# A nanobody interface with a NUDIX domain protein

The target is a NUDIX domain-containing protein from Bacteroidota.

Target sequence: MKYIDCVGLIVVENRELMLAFSKNKNAWYLPGGKVDAGETPLQAMQREIREELNMDLPADSLHWYYHITAPAFGENNVEMRQNCFLHQLRQTPQPSAEIGAVRFFSLETYRKEQHQVRGVLLAFEKLQQDGLVD

Starting nanobody, numbered sequentially along its chain: QVQLQESGGGLVQAGGSLRLSCAASGSDFSKGLVTWYRQAPGKQREWVATMLFDGTLYYASSVEGRFTLSRDNAKNTVYLQMNSLKPEDTAVYYCNLPEDGEEYWGQGTQVTVSS

Folding the sequences together gives this model.
């Protein structure tokens, strides 16, 4: 079993979760990615959002929320270990690189998508437990 | 290191009121997400109310209109005002704060509502 350390951004508006569409994976994910060697999770979060959504997020706008452990989507014998940070948008995300779109989902609308990523379903479960989404 | 302490529970008759407190040390509540849960004997833990770091408040439908969250930043304390209490509100009430890679929980405070 191989492990990868990742980060994921949690933005909730109107009780819906913001996800980013990966053109390479044809699926909606929490914005984020792998933690590079020598990075803290917070530094990785800032770097990934700058790259994917063209936003510079101050450290004090990122609030550690939850840790998700899940099988990596589309990978065999790979387990993702993801630190998730809450954030409130102060600017409009501008998708770039492999990200094709940003969209807010309820769990109901997410389940209608062609692919459902396990880590995202676990994020919805925690958010429901905390009353942040329906 | 973060520590949470609930207080204010007790025995009350139906229709009565209680004010629960969650006091924190080692953390600044004004910048955190604070959630109240409750657990009755033999039941799963149930979400009650959440205060976001920007002050936005959410309530479970079973308590909306009866329970009110507030915060006193000078005392680093979050309050849950519980009015019009019902026997089904009987539970141990817990506050929760996620911070720095950990979820912190208080020890809980018992609320008992007699009919």
């Amino acid at each position: 079993m191989k492990y990868i350390d990742c980060v994921g951004l949690i933005v909730v508006e109107n009780r819906e979760l913001m996800l980013a569409f990966s053109k390479n994976k044809n699926a909606w994910y929490l914005p984020g990615g792998k933690v590079d060697a020598g990075e803290t999770p917070l530094q990785a979060m800032q770097r990934e959002i700058r790259e994917e959504l063209n936003m510079d997020l101050p450290a004090d706008s990122l609030h550690w929320y939850y840790h998700i452990t899940a099988p990596a989507f589309g990978e065999n014998n790979v387990e993702m270990r993801q630190n998730c940070f809450l954030h409130q948008l102060r600017q409009t995300p501008q998708p770039s690189a492999e990200i094709g779109a940003v969209r807010f989902f309820s769990l109901e609308t997410y389940r209608k998508e062609q692919h459902q990523v396990r880590g995202v379903l676990l994020a919805f479960e925690k958010l429901q437990q905390d009353g942040l989404v329906d | 290191q973060v520590q949470l302490q609930e207080s204010g529970g007790g025995l009350v008759q139906a229709g009565g009121s209680l004010r629960l407190s969650c006091a924190a040390s080692g953390s600044d509540f004004s910048k955190g997400l604070v959630t109240w849960y409750r657990q009755a004997p033999g039941k799963q833990r149930e979400w009650v109310a959440t205060m976001l770091f920007d002050g936005t408040l959410y309530y479970a439908s079973s308590v909306e209109g009866r329970f009110t969250l507030s915060r006193d930043n000078a005392k680093n304390t979050v309050y849950l005002q519980m009015n019009s209490l019902k026997p089904e509100d009987t539970a141990v009430y817990y506050c929760n704060l996620p911070e720095d890679g950990e979820e912190y929980w208080g020890q809980g405070t018992q609320v008992t509502v007699s009919s």

All structures and binding changes described here are computed predictions rather than laboratory measurements.

## The hydrophobic surface and its neighbors

The first candidate, Leu33Val/Leu52Ile/Glu99Gln, is predicted to leave binding about the same. In the nanobody's CDR1, the shorter Val33 keeps target Tyr65 but loses target Leu86. In CDR2, Ile52 picks up that leucine while retaining target Leu132, so the changes may offset each other. Position 99 in CDR3 only grazes target Trp64 either way. The starting design remains the baseline.

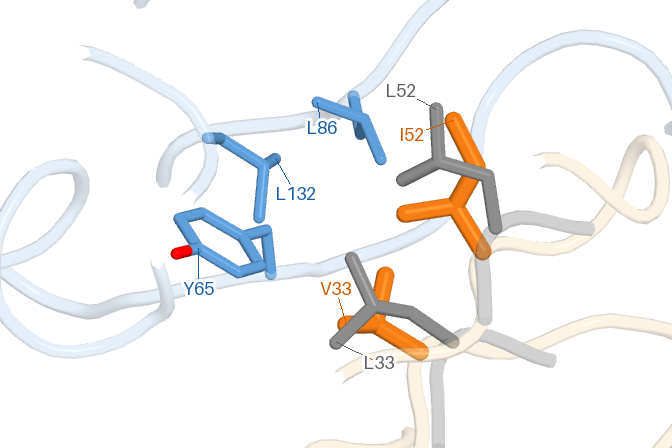
Leu33Val and Leu52Ile are shown with target Tyr65, Leu86 and Leu132, with old side chains gray, new ones orange and target residues blue. Throughout, dashed lines are the polar contacts of just the one model drawn; the text follows the consensus of the predictions, so the two can differ.

Lys31Asn/Tyr58Phe/Gly101Ile is predicted to impair binding. CDR1 position 31 keeps its backbone hydrogen bond to target His63, and Ile101 in CDR3 settles against target Trp64. Without its hydroxyl, however, the ring at CDR2 position 58 loses target Arg15 and retains only Leu132. Binder Asp54 also sits less snugly against target Gln88. Either loss could contribute.

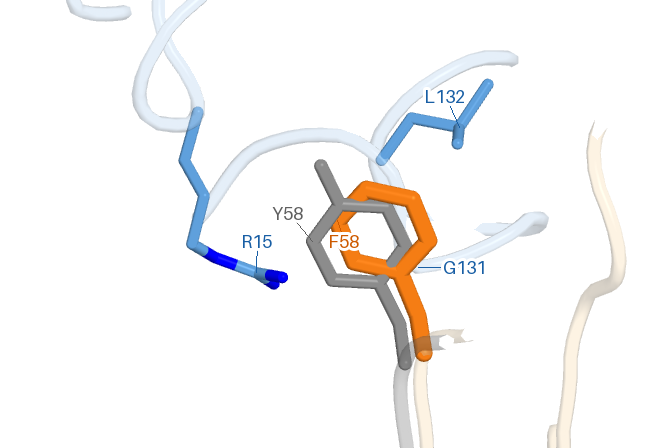
Tyr58Phe is shown with target Arg15, Gly131 and Leu132.

A large impairment of binding is predicted for Thr50Gln/Pro98Met/Gly101Val. In the baseline, Thr50 in CDR2 hydrogen-bonds to the backbone of target Asp130, and Pro98 in CDR3 rests against target Trp64 and Tyr65. Longer side chains may not fit there, but the candidate cannot be placed reliably on the target.

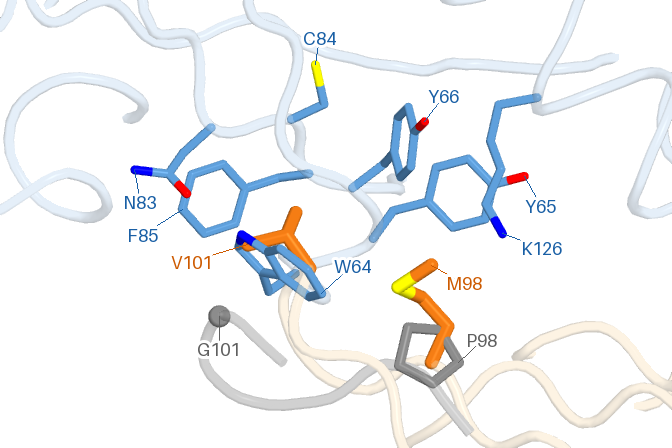
Pro98Met and Gly101Val are overlaid on the baseline pose near target Trp64, Tyr65 and Tyr66.

Thr50His/Phe53Thr/Glu103Tyr is also predicted to impair binding severely, and its pose is uncertain. Besides replacing Thr50, it removes the CDR2 ring that lies against target His63, Leu86, His87 and Gln88, and the CDR3 carboxylate that pairs with target Lys126. These effects cannot be separated.

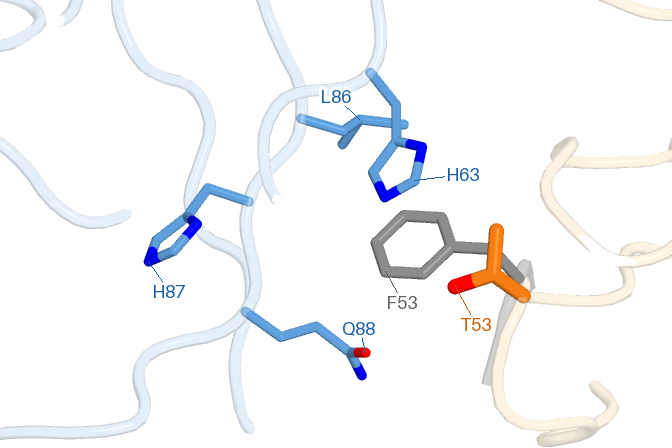
Phe53Thr is overlaid on the baseline pose beside target His63, Leu86, His87 and Gln88.

With Leu57Ile/Tyr58Asn/Glu99Asp, predicted binding hardly changes. Binder Asn58 trades the tyrosine's contacts with target Arg15 and Leu132 for a hydrogen bond to the backbone of target Gly131, which may compensate. Binder position 57 still has no lasting contact, and position 99 stays marginal.

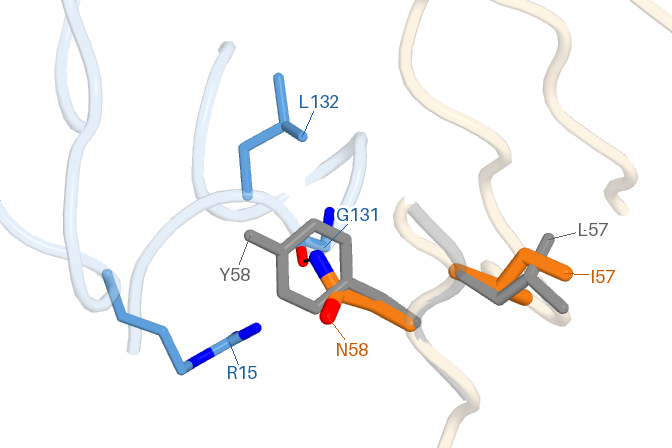
Tyr58Asn and Leu57Ile appear with target Arg15, Gly131 and Leu132.

Lys31Ala/Leu33Val/Leu52Ile is predicted to improve binding greatly and becomes the baseline. Binder Val33 touches target Tyr65, while Ile52 and now Thr50 lie against target Leu132. Ala31 loses the backbone hydrogen bond to target His63, so the contacts do not readily explain the gain. The first candidate shares the substitutions at 33 and 52, which suggests that removing the flexible, charged Lys31 helps, although the two candidates also differ at position 99.

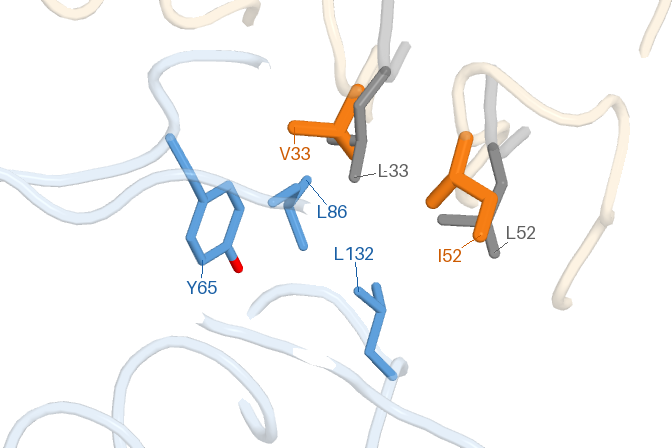
Leu33Val and Leu52Ile appear with target Tyr65, Leu86 and Leu132.

## CDR2 and the surrounding contacts

For Thr35Arg/Phe53Tyr/Pro98Thr, the prediction is sharply impaired binding, with no dependable pose. The candidate puts a long cation in CDR1 near target Asp130, adds a hydroxyl to the closely surrounded Phe53 ring and replaces the proline facing target Trp64 and Tyr65. Any of these could disturb the fit.

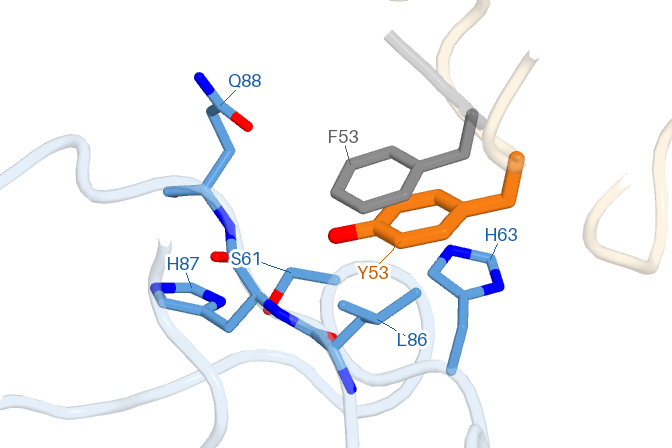
Phe53Tyr is shown among target Ser61, His63, Leu86, His87 and Gln88.

The single substitution Asp54Glu is predicted to improve binding and is carried forward. Binder Asp54 touches and hydrogen-bonds to target Gln88, whereas glutamate, with the same charge and one more methylene, makes no persistent contact. That bond appears dispensable, but the contacts leave the gain unexplained.

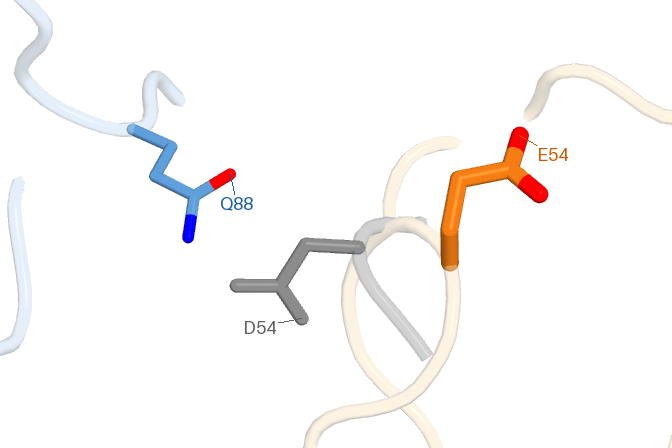
Asp54Glu is shown beside target Gln88.

Tyr58Arg/Pro98Ile/Gly101Ser is predicted to impair binding greatly. No reliable complex emerges, so explanations are tentative. Binder Arg58 might be repelled by target Arg15, and a branched isoleucine might fit the target's aromatic pair less well than the compact Pro98.

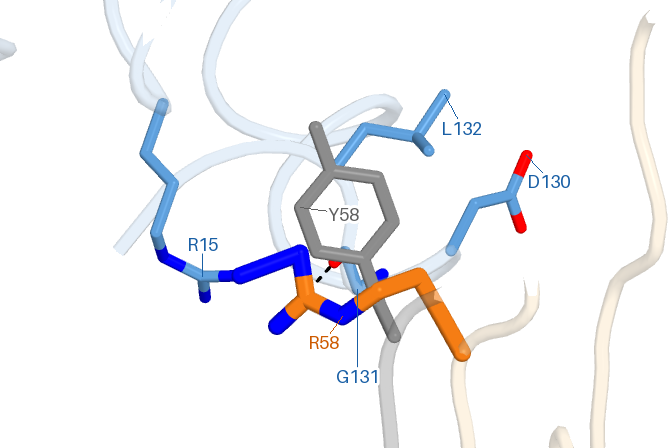
Tyr58Arg appears with target Arg15, Asp130, Gly131 and Leu132.

## CDR3 and the target's aromatic strand

Predicted binding improves with Gly55Asp/Glu99Gln/Glu103Ile, and all three substitutions join the baseline. Binder position 103 exchanges its salt bridge to target Lys126 for nonpolar contact with target Trp64 and Tyr66. Covering these rings may be worth more than an ion pair that competes with water. Binder Asp55 makes no stable contact and Gln99 only brushes target Trp64, so Ile103 is the likeliest contributor, though it is not tested alone.

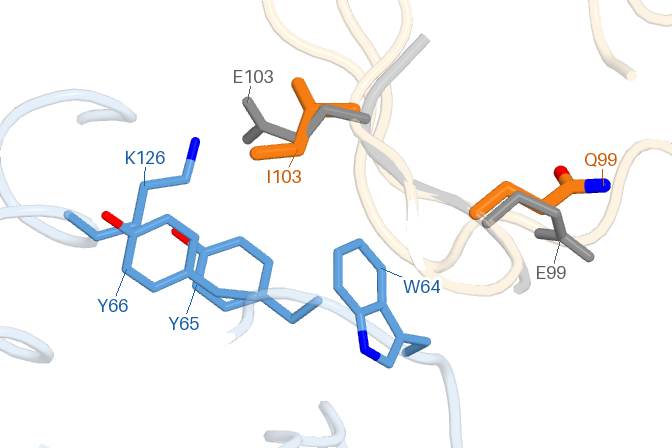
Glu103Ile and Glu99Gln are shown with target Trp64, Tyr65, Tyr66 and Lys126.

Glu102Leu has essentially no predicted effect on binding and is not retained. Both side chains merely skim target Trp64, suggesting that extra hydrophobicity offers little where it does not lie closely against the target.

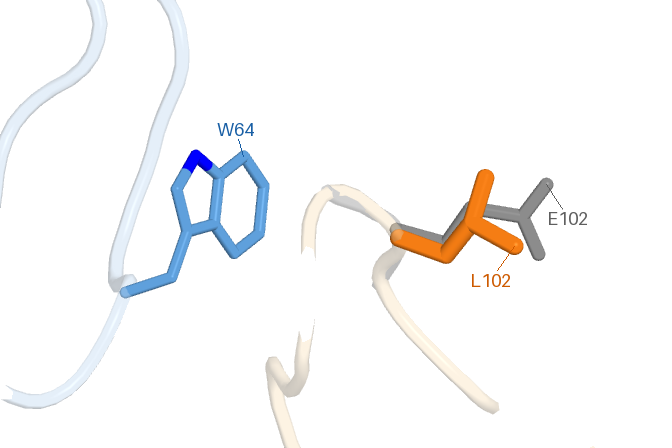
Glu102Leu appears beside target Trp64.

Tyr58Leu/Gln99His/Ile103Glu is predicted to impair binding. Binder Glu103 regains the salt bridge to target Lys126 and still touches target Trp64, but loses Tyr66. Binder Leu58 keeps target Leu132 without reaching Arg15, while binder His99 remains peripheral. The backbone hydrogen bond from binder Ser30 to target His63 also disappears. The result fits a nonpolar preference at 103, although the other losses may matter too.

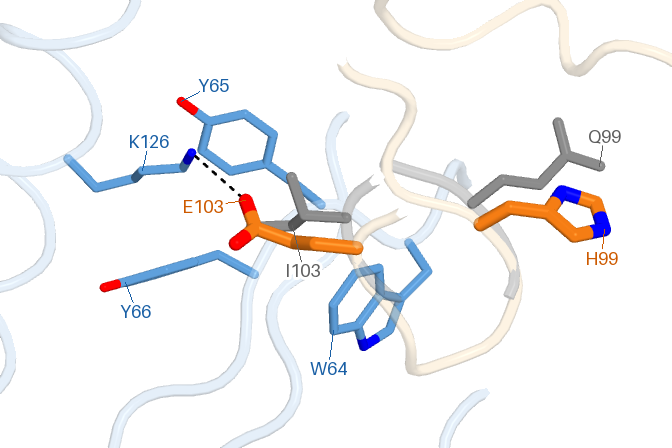
Ile103Glu and Gln99His appear with target Trp64, Tyr65, Tyr66 and Lys126.

Binding is predicted to stay about level with Asp100Glu/Gly101Tyr/Ile103Val, so the baseline stands. Where glycine scarcely reaches the target, Tyr101 spreads across target Pro41, Trp64, Asn83 and Phe85. The smaller Val103 keeps target Trp64 but loses Tyr66, and binder position 100 stays marginal. Gains and losses may cancel, or the new contacts may simply add little.

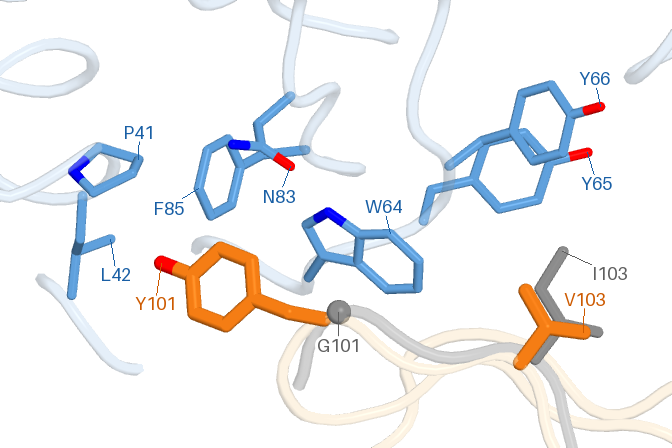
Gly101Tyr and Ile103Val are shown with target Pro41, Trp64, Tyr66, Asn83 and Phe85.

## Around target His63 and Asp130

Ser30Leu/Gly32Ala/Phe53Gly is predicted to impair binding substantially. None of the new residues holds a steady contact: the backbone bond from position 30 to target His63 is gone, as is all the packing of the Phe53 ring. New hydrogen bonds from binder Ala31 to target His63 and from binder Thr56 to target Gln88 apparently cannot compensate.

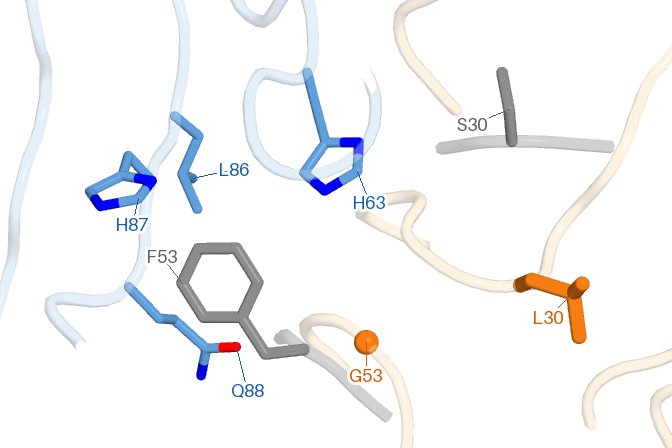
Phe53Gly and Ser30Leu appear with target His63, Leu86, His87 and Gln88.

Ser30Gly/Phe53Leu/Gly101Glu likewise brings a large predicted impairment. Binder Leu53 keeps target His63, Leu86 and Gln88 but misses His87. Gly30 loses the backbone bond to target His63, while Glu101 gains contact with target Trp64. Leucine may be an incomplete replacement for a flat ring, and glycine may loosen CDR1.

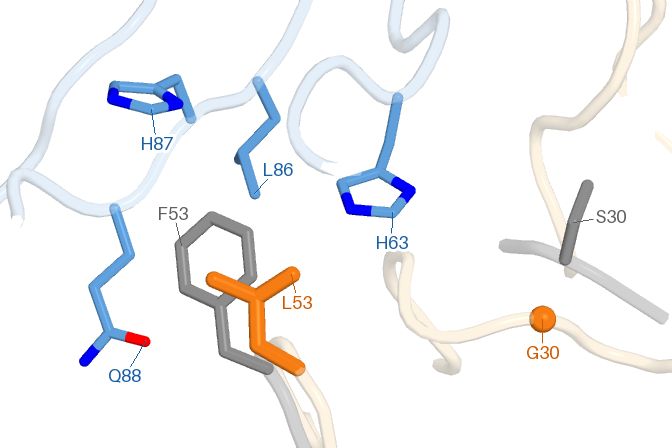
Phe53Leu and Ser30Gly are shown with target His63, Leu86, His87 and Gln88.

Phe53Leu/Pro98Phe/Gly101Leu is predicted to impair binding heavily, leaving no trustworthy pose. It removes the ring beside target His87 and adds bulk near target Trp64 and Tyr65. Crowding there is plausible, but the new contacts are unknown.

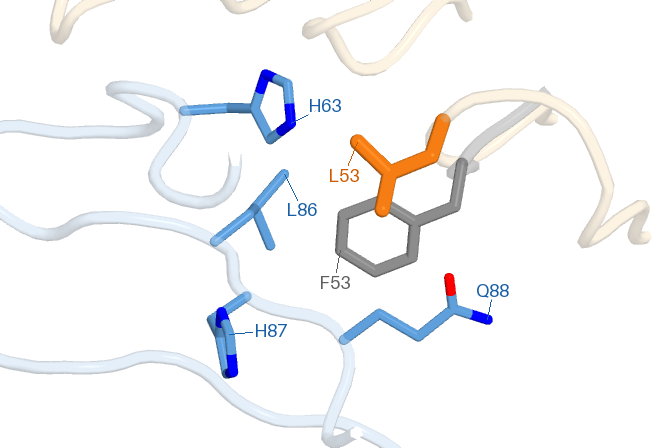
Phe53Leu appears among target His63, Leu86, His87 and Gln88.

Thr35Arg alone is predicted to impair binding greatly. Threonine hardly reaches target Asp130, whereas arginine forms a salt bridge with it but also brings positive charge close to target Lys126. Binder Tyr37 loses its hydrogen bond to the backbone of target Gln129, binder Ser30 its bond to target His63, and binder Ile52 its contact with target Leu86, although binder Ala31 gains a backbone bond to that histidine. Repulsion and displacement probably outweigh the new ion pair.

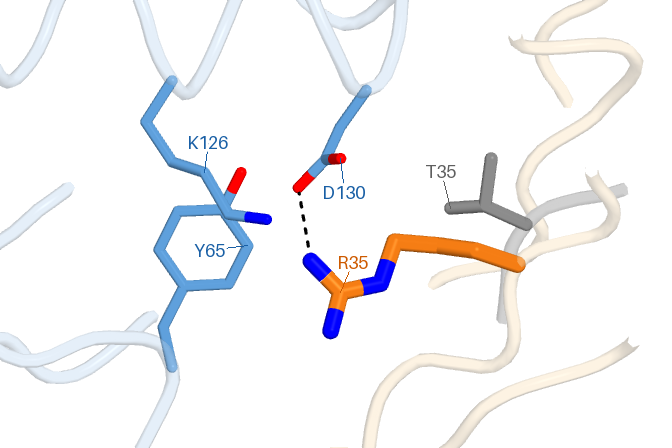
Thr35Arg is shown with target Tyr65, Lys126 and Asp130.

## The interface as a whole

The best design carries Lys31Ala/Leu33Val/Leu52Ile/Asp54Glu/Gly55Asp/Glu99Gln/Glu103Ile. It is predicted to bind far better than the starting nanobody, and its interface is modelled with confidence.

Final sequence: QVQLQESGGGLVQAGGSLRLSCAASGSDFSAGVVTWYRQAPGKQREWVATMIFEDTLYYASSVEGRFTLSRDNAKNTVYLQMNSLKPEDTAVYYCNLPQDGEIYWGQGTQVTVSS

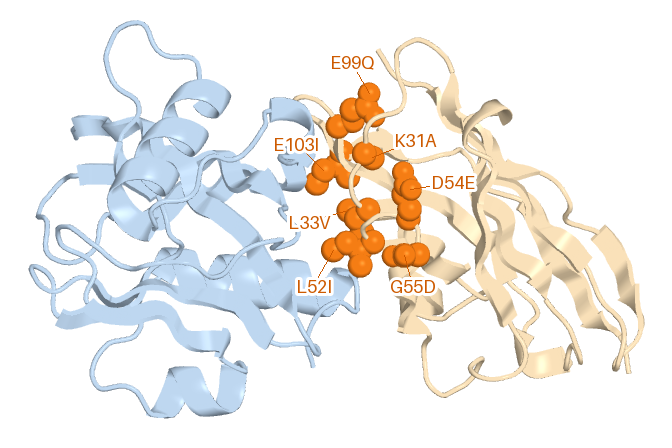
The final complex is shown with the target pale blue, the binder pale orange and side chains that differ from the start as orange spheres.

The predictions favor a binder that covers the target's aromatic and leucine side chains with closely fitting nonpolar groups. Binder Val33 and Ile52 together cover target Tyr65, Leu86 and Leu132, while Pro98 and Ile103 cover target Trp64 through Tyr66. Binder Phe53 supplies a flat ring against target His63 and Leu86 through Gln88. Binder Tyr58 spans target Arg15 and Leu132, although a hydrogen-bonding asparagine appears tolerable there.

Polar anchoring comes from the binder's framework residues Tyr37 and Trp47 and its small Thr50, which hydrogen-bond around target Gln129 and Asp130, and from the Ser30 backbone at target His63. The predictions also favor glutamate over aspartate at binder position 54 and, less certainly, alanine at 31.

The clearest thing to avoid is arginine at binder position 35. Every candidate replacing Ser30, Thr50, Phe53 or Pro98 also fares much worse, though always with other substitutions present. On this surface, the predictions favor preserving those residues and their fit over simply adding contacts or salt bridges.